Scientist: How does a nanobody hold on to a surface where greasy side chains lie among charges and exposed backbone? The target is a UspA domain-containing protein from Sutterellaceae.

Its sequence: MAGVKVLVTTDGSNLSDKAIDTAIDLTKQLGGELIGMTSVVGEAPTGGFEAEDAAVRDRLAAISRKAAEKGVPCEVVAEHADAIWKGVLACAVRHDVSFIVMASRGLGSIGSFLLGSETQKVLHQVDRPVLIVR

The starting nanobody, numbered sequentially along its chain: EVQVVESGGGLVQPGGSLRLSCAASGFASSVKILADGWYRQAPGNQHERVAIIVGPSGTFYPDSVKGRFTISRDNAKNTGYLQMNSLKSEDTAVYYCATLESGLERDPRVYWGQGTQVTVSS

This is the structural model for those sequences.
């Protein structure tokens, strides 16, 4: 049975951590599976996931751990692209996700209810629903 | 406060049809409903997902109901529907709807209804 796949992206910020918690909770309630990702600007390292920077690995491990604590099936991935928003969209297509959960703002954003630039670019290009966490 | 209310349950003979409704109210105008889901629970069983619709056209059904059940949504009425055809005795259960809402000014939430009984018996 094909189920709902939920994609959540993190940039390591506190707001993206809230997005992760929300995505896990929604996925659990819907009976789906979670794809946790972080978008990395640049080429993928030779040697695969083990060659990723420790910060990237740690971000993804945190998603995996939180999902496991809630009994939510989860796969994590570092998606490399030449822009953050491109990585998010590429990951969504590759995993055929039902919808995307992301923070309204990323690292370095200041106290505003406006959307961050990467989030705006995802919304302009995406062909599936996006849930915004503030 | 957002409220979600199911209706349309009842007693029906095998082979019959029912249309369940999931009316949602109390949403602020800035909030959008992203997904509706229908779940059922028979006595002694775990919850089973029977239909989900995400966005304009993303529908999902388990094999047990595929081809017989159809989920749809009327955004103008903030109401979701589950059309159940060719009903069988094993479809007897309490049916619950769930509504996923999202908006730029509030976090996503899932709201559950109270349940409506569907009984398929000759």

Colleague: Every structure and every change in binding here is computed, and none is confirmed by measurement. The starting nanobody has no reliable bound pose.

Scientist: Then its CDR1 residue Leu34 has no contacts to go on. Does isoleucine in place of Leu34 help or harm binding?

Colleague: It helps greatly in the prediction and is carried forward. Ile34 rests against the target's Pro129 and Leu131. Both side chains are equally large and nonpolar, so branching nearer the backbone probably gives a better fit.

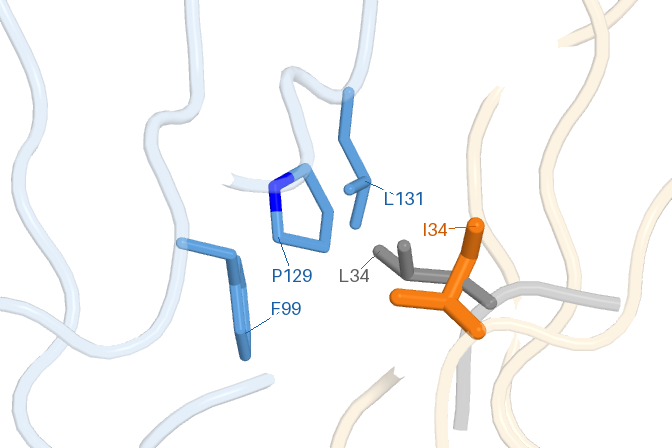
Isoleucine in place of Leu34, with the old side chain gray, the new one orange, and target Phe99, Pro129 and Leu131 blue. Each close-up shows one of several predicted models, with close polar atoms joined by dashes; the text counts only contacts that most of the models share.

Scientist: In CDR3, Ser102 touches target Leu131. Could tryptophan in place of Ser102 cost some grip?

Colleague: Yes, the predicted grip loosens sharply against the best design so far, so serine stays. Tryptophan touches target Leu131 and Ile132 and hydrogen-bonds to the latter's backbone. Those contacts don't explain the loss, though the ring may be awkward to accommodate.

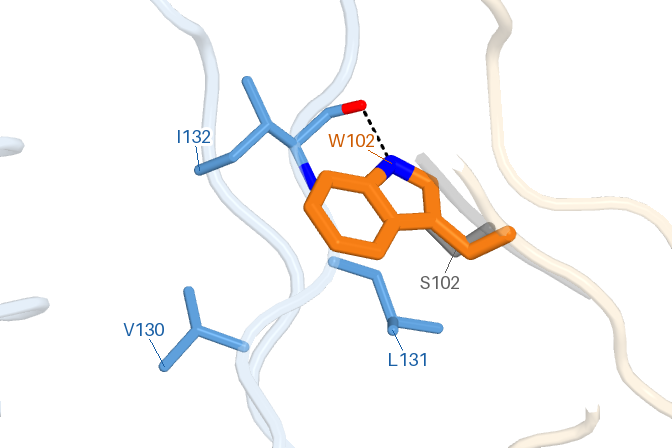
Tryptophan in place of Ser102, beside target Val130, Leu131 and Ile132.

Scientist: Binder Leu100 meets target Leu26, Phe99 and Leu131, while binder Pro108 meets target Thr22, Leu26, Leu131 and Val133. Is binding lost with phenylalanine in place of Leu100 and tryptophan in place of Pro108?

Colleague: Yes, predicted binding declines steeply, and both are dropped. No dependable pose emerges. Larger rings may crowd this nonpolar patch, but either mutation could be responsible.

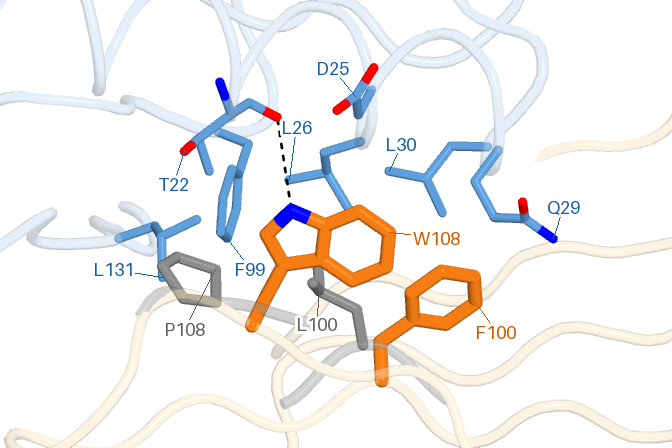
Phenylalanine in place of Leu100 and tryptophan in place of Pro108, near target Thr22, Leu26, Phe99 and Leu131.

Scientist: Binder Glu105 only grazes target Arg134. Does tyrosine in place of Glu105 reduce affinity?

Colleague: No, computed affinity seems steady, and glutamate stays. Tyrosine finds no lasting contact, suggesting that this side chain contributes little.

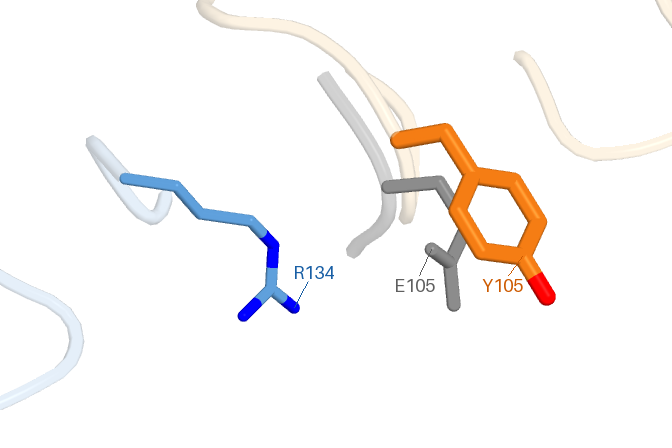
Tyrosine in place of Glu105, with target Arg134.

Scientist: Binder Asp107 forms a salt bridge with target Lys18, touches Val133 and hydrogen-bonds to Arg134's backbone. Tell me plainly whether glutamate in place of Asp107 helps or harms.

Colleague: It harms predicted binding and is set aside. All those contacts persist, so they don't explain it. Perhaps the extra methylene makes them more costly to maintain.

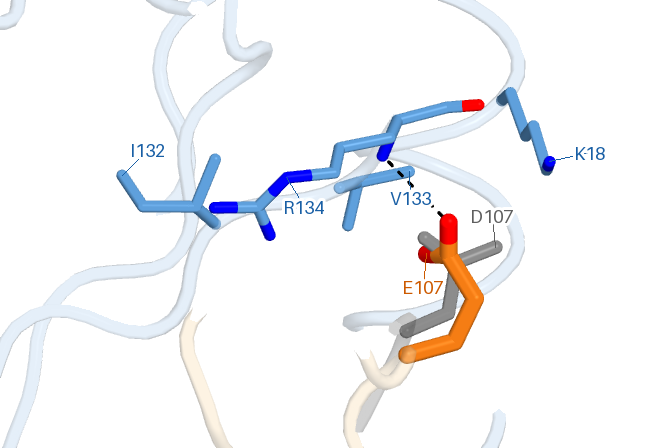
Glutamate in place of Asp107, with target Lys18, Val133 and Arg134.

Scientist: Gly58 in CDR2 has no steady partner, and Arg106 in CDR3 brushes target Ile132 and Arg134. Could arginine in place of Gly58, with isoleucine in place of Arg106, loosen the grip?

Colleague: No, the modelled grip tightens, and both are kept. Arg58 forms a salt bridge with target Asp96 and lies against Ser98, while Ile106 only skims target Ile132. The charge pair is a plausible contributor, though this candidate can't separate the mutations.

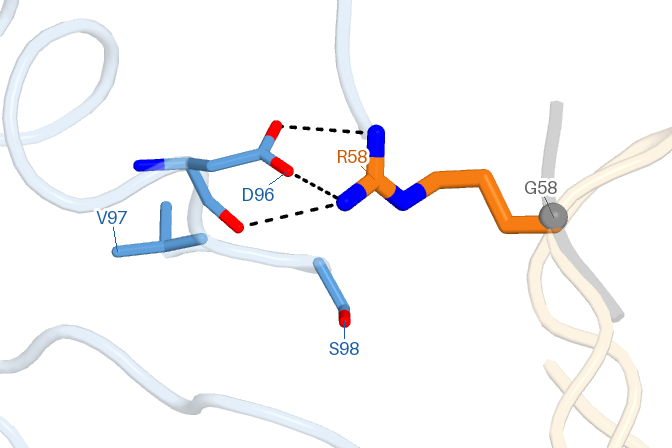
Arginine in place of Gly58, with target Asp96, Val97 and Ser98.

Scientist: Binder Asp107 still engages target Lys18, Val133 and Arg134. Is binding lost with asparagine in place of Asp107?

Colleague: No, it's predicted to be roughly preserved, and aspartate stays. Asparagine gives up the salt bridge but keeps the other contacts, and binder Arg58 gains a hydrogen bond to target Val97's backbone. Given the glutamate result, length seems to matter more here than charge.

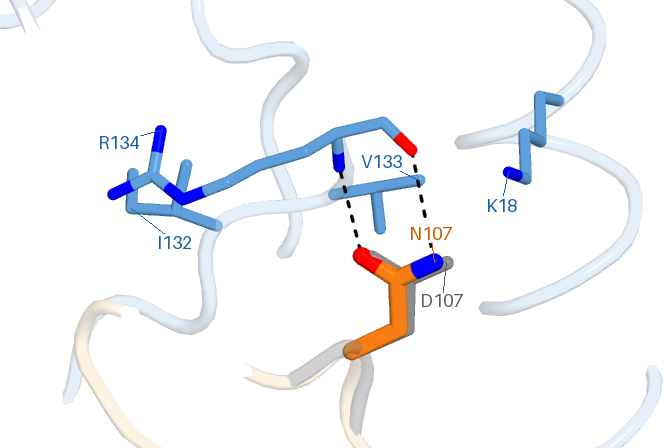
Asparagine in place of Asp107, with target Lys18, Val133 and Arg134.

Scientist: Binder Arg109 lightly touches target Leu26, and binder Val110 sits against target Gln29. Do phenylalanine in place of Arg109 and glutamine in place of Val110 reduce affinity?

Colleague: Yes, predicted affinity seems to fall a long way, and neither is kept. The pose becomes uncertain. Losing valine's compact nonpolar surface may matter, but so may replacing the arginine.

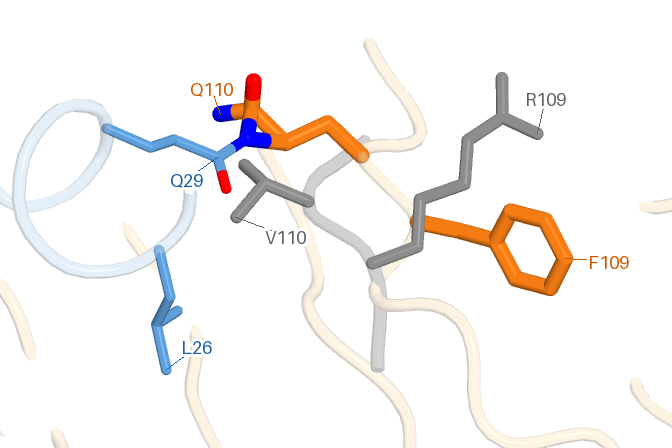
Phenylalanine in place of Arg109 and glutamine in place of Val110, with target Leu26 and Gln29.

Scientist: Binder Val54 rests on target Ser98, and binder Leu104 just reaches target Arg134. Do histidine in place of Val54 and glutamine in place of Leu104 help or harm?

Colleague: They harm predicted binding severely and are discarded. Both trade a greasy side chain for a polar one, which could weaken packing, but without a trustworthy pose the cause stays open.

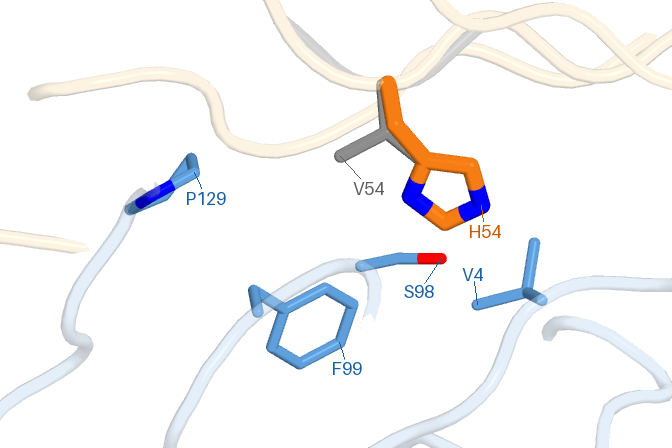
Histidine in place of Val54, laid onto the earlier design's pose, with target Val4, Ser98, Phe99 and Pro129.

Scientist: Binder Phe60 covers target Gly3 and Val4, and binder Leu100 still meets target Leu26, Phe99 and Leu131. Could glycine in place of Phe60 and tryptophan in place of Leu100 cost some grip?

Colleague: Yes, the computed grip loosens greatly, so neither stays. There is no convincing pose. Glycine removes a packing surface and tryptophan may overfill its site, and either could suffice.

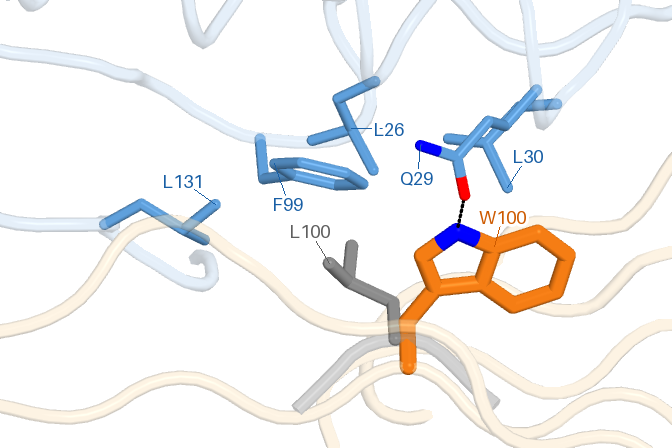
Tryptophan in place of Leu100, with target Leu26, Leu30, Phe99 and Leu131.

Scientist: With Phe60 on that same patch and binder Pro108 against target Thr22, Leu26, Leu131 and Val133, is binding lost with leucine in place of Phe60 and isoleucine in place of Pro108?

Colleague: Yes, predicted binding declines sharply, and both are rejected. The pose is again unresolved. Both replacements are nonpolar, so shape probably matters, whether phenylalanine's flat face or proline's constrained ring.

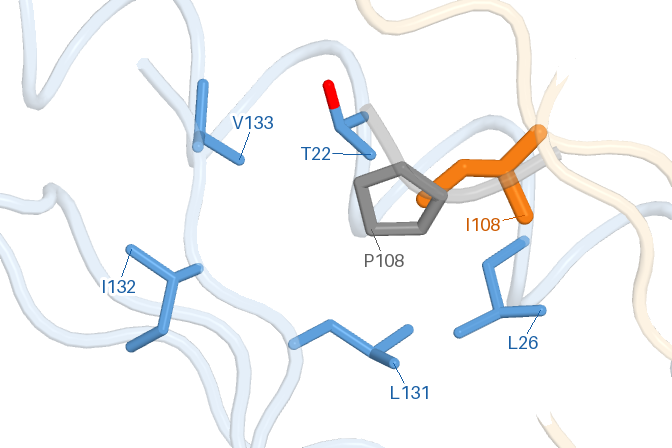
Isoleucine in place of Pro108, with target Thr22, Leu26, Leu131 and Val133.

Scientist: Asp36 in CDR1 makes no lasting target contact. Does isoleucine in place of Asp36 reduce affinity?

Colleague: No, computed affinity seems to increase, making this the best design so far. Ile36 has no steady target contact either. Elsewhere, binder Val110 gains target Leu30, and binder Arg58 trades its packing against target Ser98 for a hydrogen bond to Val97's backbone. The effect is presumably indirect, perhaps through better support of the loops.

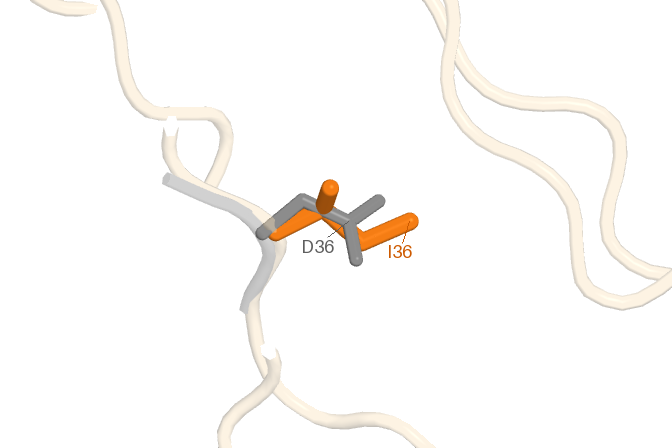
Isoleucine in place of Asp36, with no target residue close enough to be drawn.

Scientist: Binder Val110 now touches target Gln29 and Leu30. Does aspartate in place of Val110 help or harm?

Colleague: It harms predicted binding greatly, so valine stays. No reliable pose remains. A carboxylate against this part of the helix would probably shed water without gaining a compensating charge.

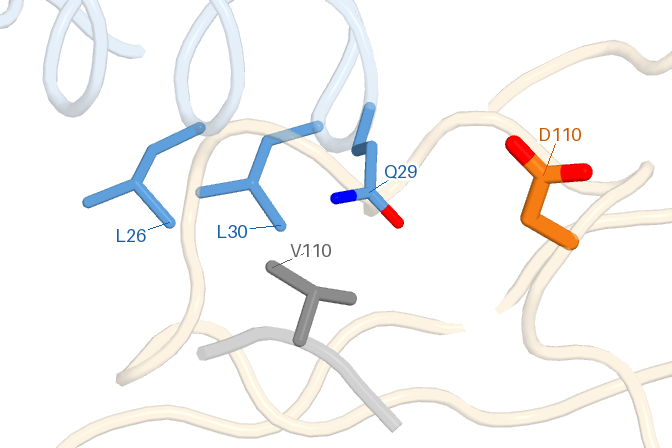
Aspartate in place of Val110, laid onto the earlier design's pose, with target Leu26, Gln29 and Leu30.

Scientist: Binder Glu105 grazes target Phe113 and Arg134, and binder Pro108 nestles against target Thr22, Leu131 and Val133. Could glycine in place of Glu105 and leucine in place of Pro108 weaken the grip?

Colleague: Yes, the modelled grip is far weaker, and both are dropped. The binder can't be placed with confidence. Every candidate replacing Pro108 fares badly, suggesting that its rigidity matters, but each carries a second mutation.

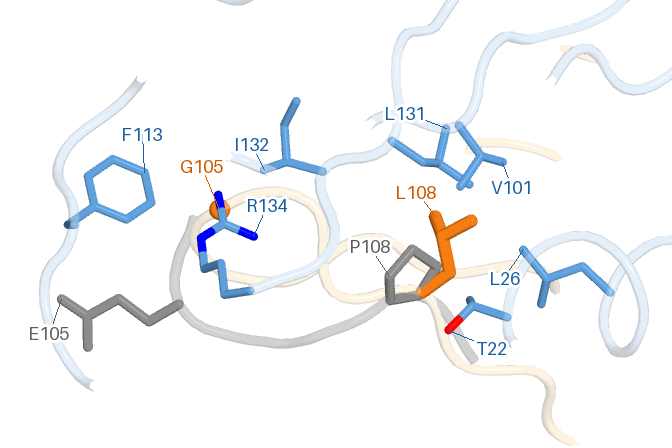
Glycine in place of Glu105 and leucine in place of Pro108, laid onto the earlier design's pose, with target Thr22, Phe113, Leu131 and Arg134.

Scientist: Binder Ser102 now only brushes target Leu131 and Ile132. Is binding lost with aspartate in place of Ser102?

Colleague: Yes, predicted binding declines, and serine stays. Aspartate lies against target Leu131, and binder Phe60 loses contact with target Ala2. Charge beside a leucine is probably unfavorable, and with the tryptophan result this suggests a site for something small and neutral.

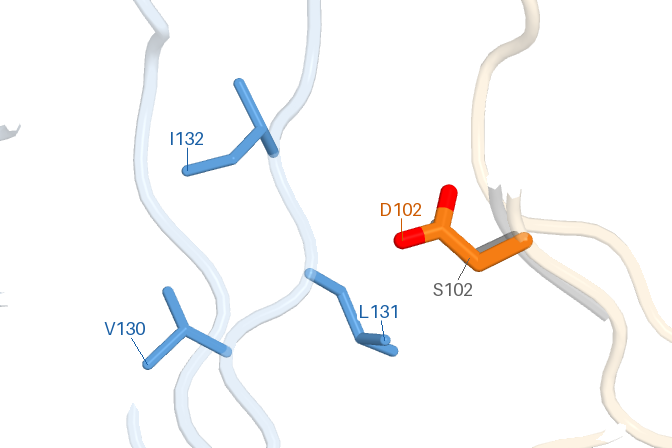
Aspartate in place of Ser102, with target Val130, Leu131 and Ile132.

Scientist: Binder Arg58 pairs with target Asp96 and bonds to Val97's backbone, but sits near the target's positive Arg128. Does phenylalanine in place of Arg58 reduce affinity?

Colleague: Yes, computed affinity seems to decrease, so arginine stays. Phenylalanine rests on target Ser98 but makes neither polar interaction. Those apparently outweigh any repulsion from Arg128.

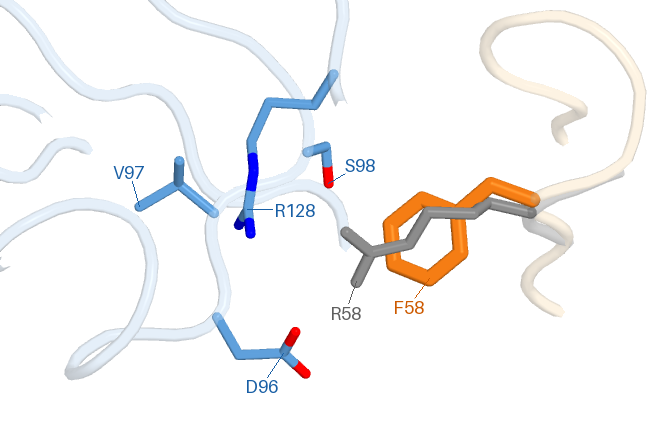
Phenylalanine in place of Arg58, with target Asp96, Val97, Ser98 and Arg128.

Scientist: Which design comes out best overall?

Colleague: The one carrying Ile34, Ile36, Arg58 and Ile106. It has a confidently modelled interface and is predicted to bind far better than the start.

Its sequence: EVQVVESGGGLVQPGGSLRLSCAASGFASSVKIIAIGWYRQAPGNQHERVAIIVGPSRTFYPDSVKGRFTISRDNAKNTGYLQMNSLKSEDTAVYYCATLESGLEIDPRVYWGQGTQVTVSS

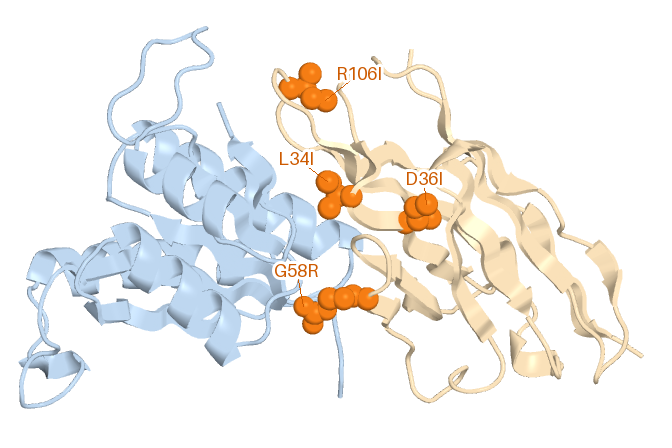
The whole final complex, with the target pale blue, the binder pale orange, and side chains that differ from the start as orange spheres.

Scientist: So what does this target want from a binder?

Colleague: The predictions favor closely fitted nonpolar side chains around target Leu131, supplied by Ile34, Leu100 and Pro108. Binder Val110 and Phe60 extend that packing to the target's helix and N-terminus, and Ile36 seems to help indirectly. The case for Phe60, Leu100 and Pro108 rests on contacts and paired mutations.

For polar contacts, they favor arginine at binder position 58, facing target Asp96, and a short aspartate or asparagine at 107, reaching target Arg134's backbone. The binder's framework residues Tyr39, Arg49 and Trp112 add modelled hydrogen bonds, though no candidate tests them.

They argue against bulk or negative charge at binder position 102, a longer acid at 107 and a carboxylate at 110, and suggest caution with large rings at 100 and 108.